# Substitutions in an antibody Fv against a bacterial EndoU domain

The target was a bacterial EndoU nuclease domain-containing protein from Bacteroidota.

Target sequence: MFPATWSNSKIMHAVSNVAINNQWVQQTGRAGAALTRSGHPVRFVVEGIYEGTKIRVIMTHTEIITAFTIR

Starting Fv, numbered sequentially along each chain: VH: EVQLVESGGSVVQPGRALRLSCAASGITFIFGGEYWVRQAPGKGLEWLGVIGIPPDYIYYADSVKGRFTISRDNSKNTLYLQMNSLRIEDTAVYYCAKITLSVSEGFRRNVVWGQGTTVTVSS VL: QSVLTQPRSVSGSPGQSVTISCTGTSSDIGGYNEVSWYQQHPGKAPKFMIYDVSKRASGVPDRFSGSKSGNTASLIISGLQAEDEADYYCSSAASDTTYVFGGGTQLTVL

Computed backbone of the complex, before any changes:
Amino acid sequence: MFPATWSNSKIMHAVSNVAINNQWVQQTGRAGAALTRSGHPVRFVVEGIYEGTKIRVIMTHTEIITAFTIR
Amino acid sequence: EVQLVESGGSVVQPGRALRLSCAASGITFIFGGEYWVRQAPGKGLEWLGVIGIPPDYIYYADSVKGRFTISRDNSKNTLYLQMNSLRIEDTAVYYCAKITLSVSEGFRRNVVWGQGTTVTVSS
Amino acid sequence: QSVLTQPRSVSGSPGQSVTISCTGTSSDIGGYNEVSWYQQHPGKAPKFMIYDVSKRASGVPDRFSGSKSGNTASLIISGLQAEDEADYYCSSAASDTTYVFGGGTQLTVL
Repeated sequence: MFPATWSNSKIMHAVSNVAINNQWVQQTGRAGAALTRSGHPVRFVVEGIYEGTKIRVIMTHTEIITAFTIR
Repeated sequence: EVQLVESGGSVVQPGRALRLSCAASGITFIFGGEYWVRQAPGKGLEWLGVIGIPPDYIYYADSVKGRFTISRDNSKNTLYLQMNSLRIEDTAVYYCAKITLSVSEGFRRNVVWGQGTTVTVSS
Repeated sequence: QSVLTQPRSVSGSPGQSVTISCTGTSSDIGGYNEVSWYQQHPGKAPKFMIYDVSKRASGVPDRFSGSKSGNTASLIISGLQAEDEADYYCSSAASDTTYVFGGGTQLTVL
């Protein structure tokens, strides 16, 4: 999924770079809310390109939940 | 591997201020939120506050709100706790903690803790 | 003072299972699925064990598990081992931005 030449450390760096340098799009909960109706933190999708690889990050205000490459 | 080292704990008089630092090593990027926890001698853990991935996401426990300030310098990979108007009941070991991920385990959450720095407030 | 109540101590024999309870209210454990468990050996920093009620943290063996029912969360340790002797703390979201710890439980392995 990520380039085979990327170490785990580089994957973490790329994901973090995408998360902090791109627009956050709220995925869950009402617009502007801090929590969903079930009392979980709202989630955001953040997408960006790092060294030619397009990456989608799923995160909250305090946590990167997961990330993967997209076409 | 991420390691956290707290520093700045000392013995101070009531009413004084103290600034604690939490330096991250082993990884040079910001990857998750960070928080402070304290433990008074012989007592349990007390959550103090959090700073999020966006630096304006900062929240405190009621017991320290208005007296303590959390901040972060991303260029130094260092988290700070500014403690003002210290009281005897603030005597504790202060820990920092950082939310991280294990990529090798499919982005499973971890939380890394420092070993603590001791603050003693006494006359 | 903690808003989350844990038994002061529990004990078990090697190979057995123990359960550590953590009781709050509908304003914390009952209202959120952000319950965590921490292990602390004497003189050491806490270690992150369980998050989101039932998920194991990185590197935590599967004999540690978590659940909740209503306002009570539980940490279950099966196949009890001598090194499991430690203090255990629960924590929960207590608002959309704040957290609280339980008072802690001392586990003794007999």

All structures here were predicted, and every binding outcome was computed from them rather than measured.

## Heavy-chain R108T

The R108T mutant was expected to be a stronger binder than the starting design, and it became the reference. Neither arginine nor threonine at this CDR-H3 position made lasting contact with the target. Elsewhere, heavy-chain F31 gained contact with target W24, M59 and E63, while heavy-chain I53 lost packing against M59, H61 and T62. Any benefit was probably indirect, perhaps through the way the loops settled.

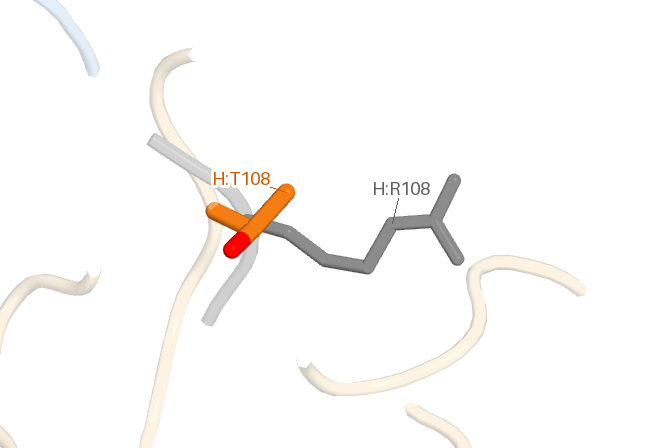
Heavy-chain R108T, with no target residue near enough to draw; close-ups show the old side chain in gray, the new one in orange and target residues in blue. These views use one predicted model apiece and draw its polar contacts as dashes; the text goes by what most predictions agree on, which may be fewer bonds.

## Heavy-chain G33T and Y57F

Together, G33T and Y57F gave a much weaker predicted binder, and both were discarded. In the reference, G33 in CDR-H1 formed a backbone-to-backbone hydrogen bond with target T62, and Y57 in CDR-H2 lay against the target loop residues H61 and T62. The mutant could not be placed reliably on the target. A branched threonine may have crowded the close backbone approach, or the tyrosine hydroxyl may have mattered; the paired change could not separate these possibilities.

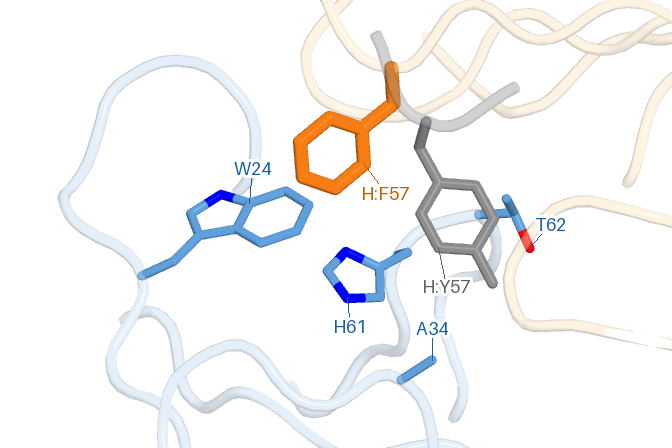
Heavy-chain Y57F with target W24, A34, H61 and T62.

## Heavy-chain I30N

With I30N, the Fv was expected to bind more weakly, so isoleucine stayed. This CDR-H1 side chain had grazed M12 and S16 on the target helix, whereas asparagine only brushed I20. The neighboring heavy-chain F31 also lost contact with target W24. A polar amide may have suited this partly nonpolar surface less well, although such light contacts offered only a partial explanation.

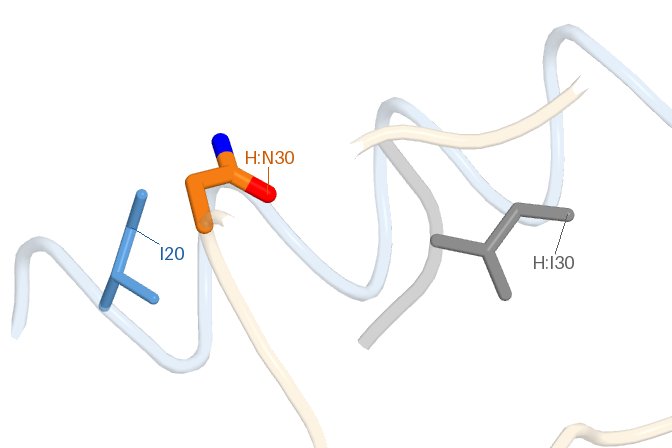
Heavy-chain I30N near target I20, with the old binder laid onto the new pose.

## Heavy-chain P54Q

P54Q left predicted binding about the same and was not adopted at this point. Glutamine rested against target W24, as proline had, suggesting that this CDR-H2 position did not need a rigid ring. Nearby contacts were reshuffled: heavy-chain F29 gained target H13, I53 gained H61, and F31 gained M12 while losing A19, W24 and M59.

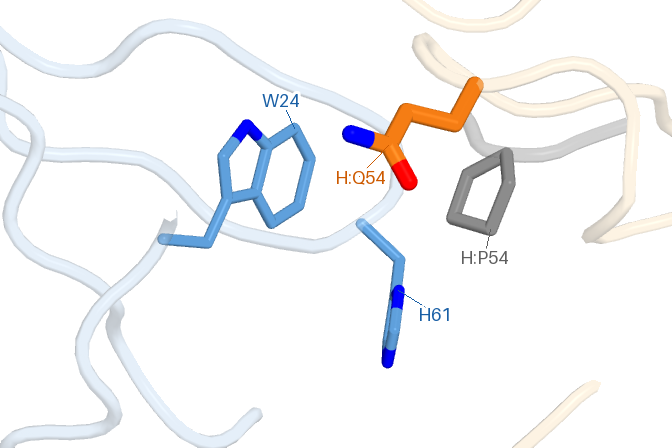
Heavy-chain P54Q with target W24 and H61.

## Heavy-chain Y57N

The Y57N mutant was expected to be a far weaker binder and was set aside. Tyrosine had covered target H61 and T62, and with asparagine no dependable binding arrangement emerged. Because this substitution came alone, it showed that position 57 was sensitive in its own right. The short amide probably could not replace the broad surface of an aromatic ring.

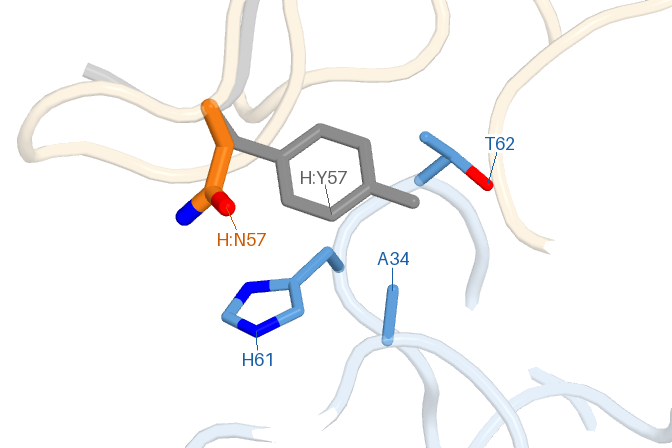
Heavy-chain Y57N laid onto the earlier design's pose, with target A34, H61 and T62.

## Heavy-chain V103G and S104G

Predicted binding fell sharply with V103G and S104G, and neither was kept. V103 in CDR-H3 had nestled against N8, I11 and M12 on the target helix, while S104 only skimmed N8. The mutant's position on the target was uncertain. Glycines would remove the valine's hydrophobic contact and make the loop more flexible, and either effect could have contributed.

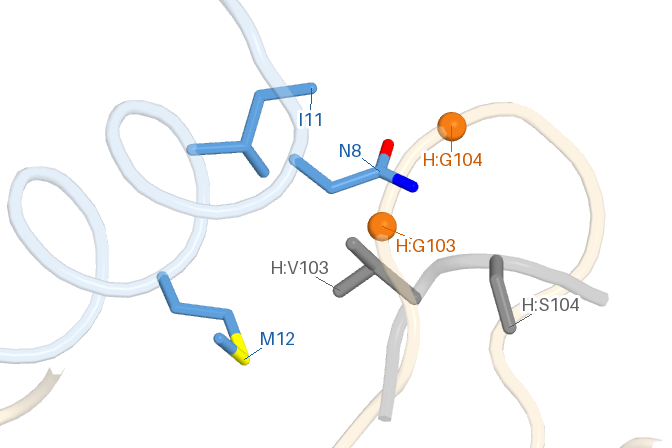
Heavy-chain V103G and S104G with target N8, I11 and M12.

## Heavy-chain F31W

F31W yielded a weaker predicted binder, so the reference was unchanged. Phenylalanine in CDR-H1 had reached from target S16, A19 and I20 across to W24, M59, E63 and I64, and its backbone had hydrogen-bonded to S16. Tryptophan retained only the contact with I20, and the hydrogen bond disappeared. The larger indole was probably too bulky to fit between the target's helix and strands.

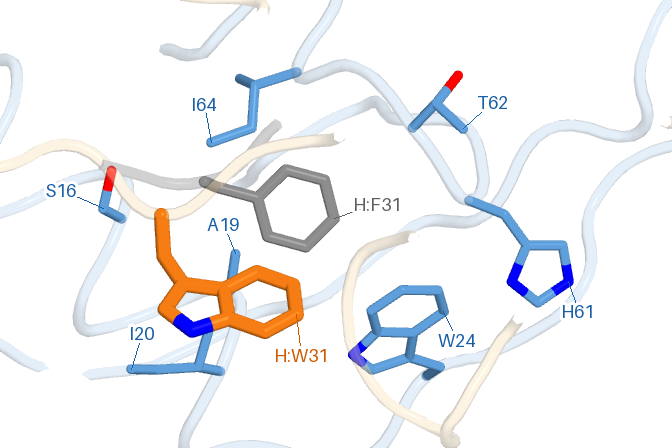
Heavy-chain F31W with target S16, A19, I20, W24, H61, T62 and I64.

## Heavy-chain P54Q and L101F

The mutant combining P54Q and L101F was expected to be a stronger binder and became the new reference. Q54 again preserved the contact with target W24. In CDR-H3, leucine had touched only target I64, whereas phenylalanine also reached M12 and V15, bridging a hydrophobic patch shared by strand and helix. Heavy-chain I53 gained packing with H61, T62 and E63, while F31 lost A19, W24 and M59.

Since P54Q alone had made little difference to the same reference, L101F was the likely source of the gain, though the two may have cooperated.

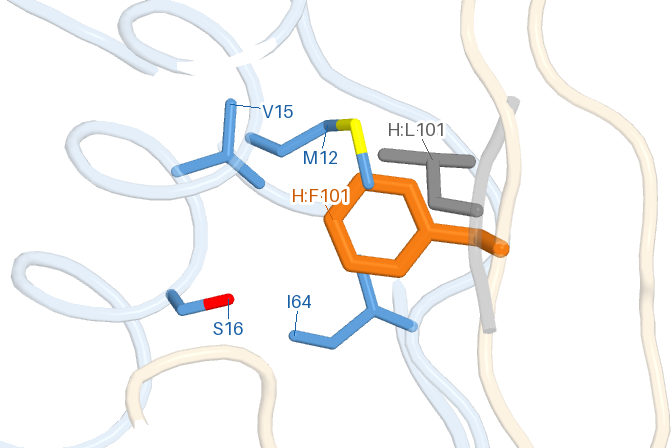
Heavy-chain L101F with target M12, V15, S16 and I64.

## Heavy-chain F31V with light-chain A94R and Y99W

Heavy-chain F31V with light-chain A94R and Y99W produced a stronger predicted binder, and all three were carried forward. By this stage F31 contacted only target S16 and I20. Valine kept these contacts, added I64 and restored the backbone hydrogen bond to S16. Heavy-chain F29 also gained target S16, I53 gained M59, and F107 gained I64. The two light-chain positions, both in CDR-L3, had no persistent target contact before or after.

A compact side chain may have let CDR-H1 sit closer to the helix, consistent with the tryptophan result. However, F31V was never tested alone, and the light-chain substitutions could have acted indirectly.

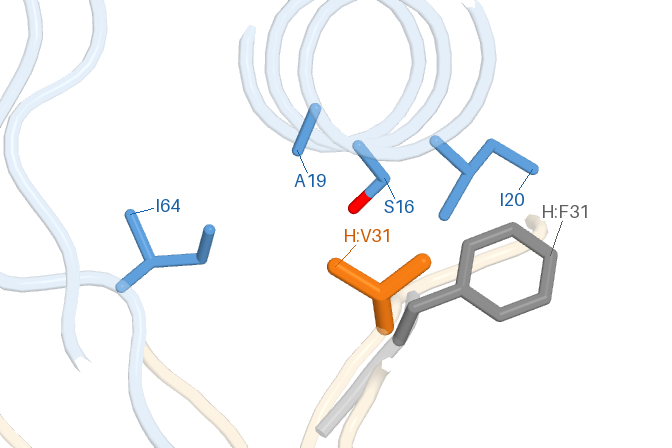
Heavy-chain F31V with target S16, A19, I20 and I64.

## Heavy-chain Y57D

Y57D was expected to make the Fv a weaker binder and was not retained. Aspartate stayed against target H61 and formed a hydrogen bond with it, but lost the tyrosine's contact with T62. Heavy-chain I53 also lost target M59. The new polar interaction apparently did not compensate for the missing ring, in keeping with the asparagine result at this position.

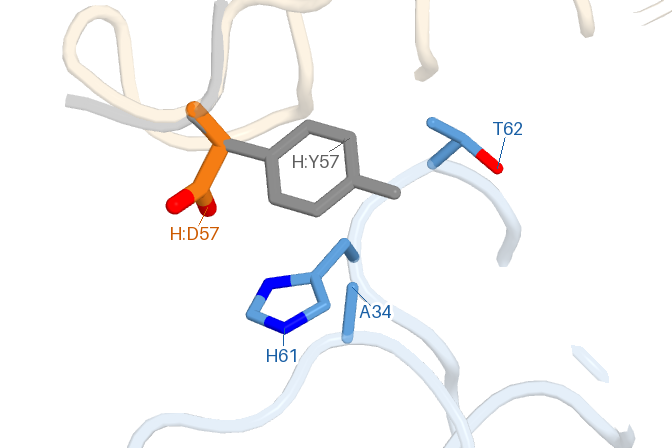
Heavy-chain Y57D with target A34, H61 and T62.

## Heavy-chain V50T

Predicted binding was essentially unchanged by V50T, and valine remained. Both residues at this CDR-H2 position made only glancing contact with target T62. Threonine has nearly the shape of valine, with a hydroxyl replacing a methyl, and so marginal a contact probably gave that difference little weight.

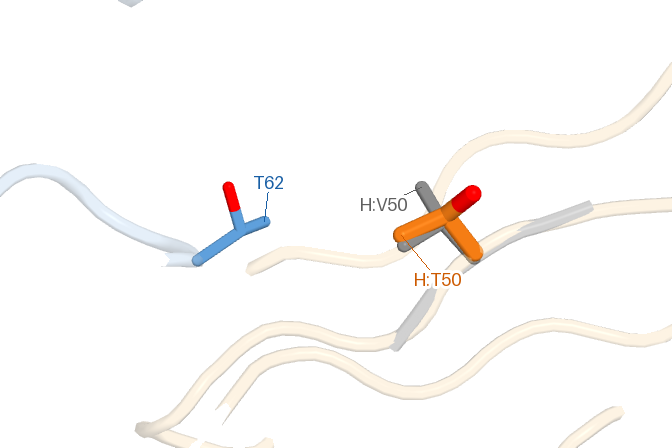
Heavy-chain V50T with target T62.

## Heavy-chain E34M and light-chain E34Y

The mutant with heavy-chain E34M and light-chain E34Y was expected to bind about as well as the reference, and neither substitution was adopted. Heavy-chain position 34 in CDR-H1 did not engage the target with either residue. In CDR-L1, tyrosine kept the glutamate's contact with target P41 and added both packing and a hydrogen bond with H40. Heavy-chain Y59 gained target A34 and F107 gained F2, while I53 lost M59. The extra contacts brought no net predicted benefit, for reasons the structures did not settle.

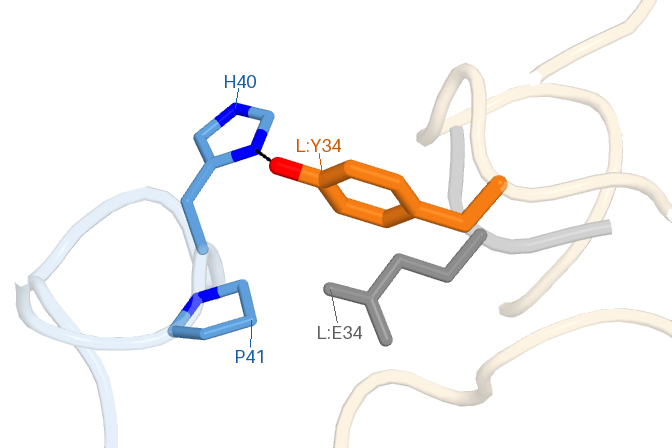
Light-chain E34Y with target H40 and P41.

## Heavy-chain I27H, G32V and I53F

A far weaker binder was predicted when I27H, G32V and I53F were combined, and all were dropped. In CDR-H1, H27 brushed target S9 and H13 where isoleucine had made no regular contact, and V32 grazed T62 as glycine had. In CDR-H2, F53 kept the backbone hydrogen bond with target H61 and the contacts with W24 and M59, but lost the isoleucine's packing against H61, T62 and E63. Heavy-chain F29 also lost H13, S16 and I20.

Added bulk may have disturbed the fit at both the target's loop and its helix, but no single substitution could be blamed.

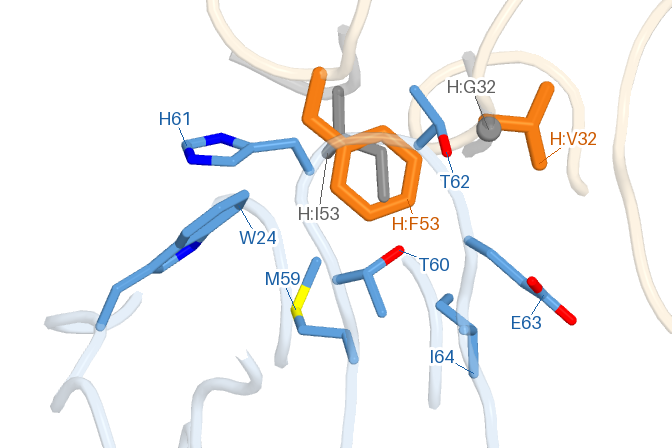
Heavy-chain I53F and G32V with target W24, M59, T60, H61, T62, E63 and I64.

## Heavy-chain T100G

T100G made no appreciable difference to predicted binding, so threonine was kept. Neither residue at this CDR-H3 position had a stable contact with the target. Unlike the paired glycines at 103 and 104, this glycine removed no side chain from the interface, which may explain why it was tolerated.

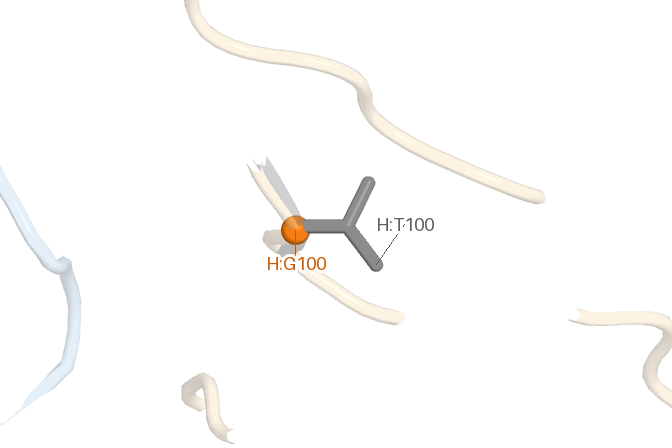
Heavy-chain T100G, with no target residue near enough to draw.

## Heavy-chain G52R

With G52R, the Fv was expected to be a much weaker binder, and the reference stood. Glycine in CDR-H2 had lightly touched target H61 and T62, and the arginine mutant had no trustworthy modelled placement. A long, charged side chain probably found no room here and may have disrupted the neighboring backbone hydrogen bond between heavy-chain I53 and target H61.

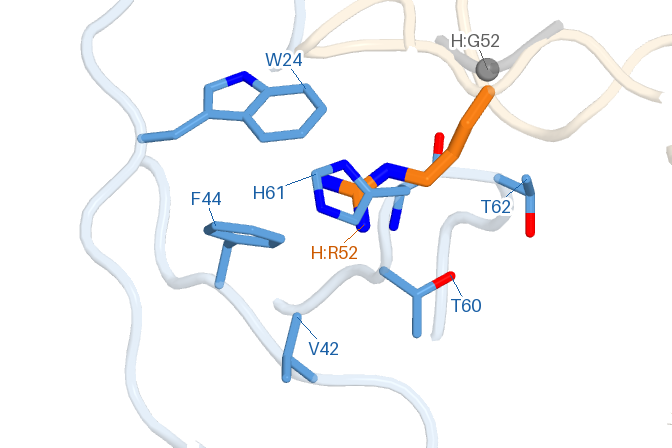
Heavy-chain G52R laid onto the earlier design's pose, with target W24, V42, F44, T60, H61 and T62.

## The resulting design and what the target favored

The best design carried heavy-chain F31V, P54Q, L101F and R108T with light-chain A94R and Y99W. It was expected to be a far stronger binder than the starting Fv, and its interface was predicted with confidence.

Final sequence: VH: EVQLVESGGSVVQPGRALRLSCAASGITFIVGGEYWVRQAPGKGLEWLGVIGIQPDYIYYADSVKGRFTISRDNSKNTLYLQMNSLRIEDTAVYYCAKITFSVSEGFTRNVVWGQGTTVTVSS VL: QSVLTQPRSVSGSPGQSVTISCTGTSSDIGGYNEVSWYQQHPGKAPKFMIYDVSKRASGVPDRFSGSKSGNTASLIISGLQAEDEADYYCSSARSDTTWVFGGGTQLTVL

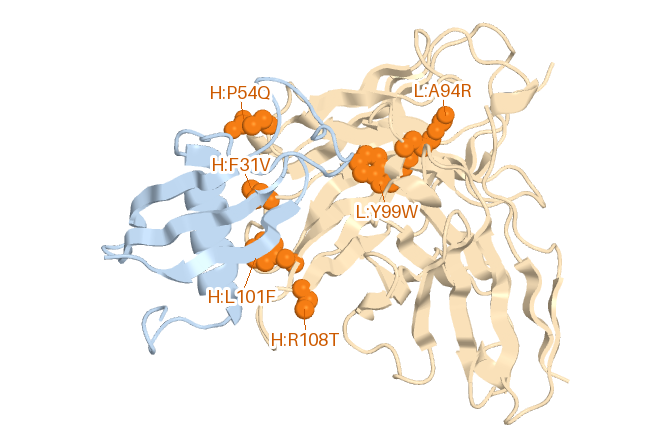
The whole final complex, with the target in pale blue, the binder in pale orange and side chains that differ from the start as orange spheres.

Along the target helix, the predictions favored well-fitted hydrophobic side chains on the heavy chain. The aromatic F101 bridged target M12, V15 and strand residue I64, while V103 met N8, I11 and M12. F29 and I30 also lined the helix, and the compact V31 sat against S16, I20 and I64 with its backbone bonded to S16.

At the target's H61–T62 loop, the predictions favored a close backbone approach, with hydrogen bonds from heavy-chain G33 and I53, glycine at 52 and the tyrosine ring at 57. Heavy-chain R109 formed a salt bridge with target E63, and F107 covered I64, T66 and A67, though neither was varied. Light-chain contacts with target L35, G39 and P41 completed the interface.

The predictions argued against tryptophan at heavy-chain 31, arginine at 52, short polar residues at 57, asparagine at 30 and paired glycines at 103 and 104. Overall, they favored nonpolar side chains sized to the available space, with room left for the backbone hydrogen bonds.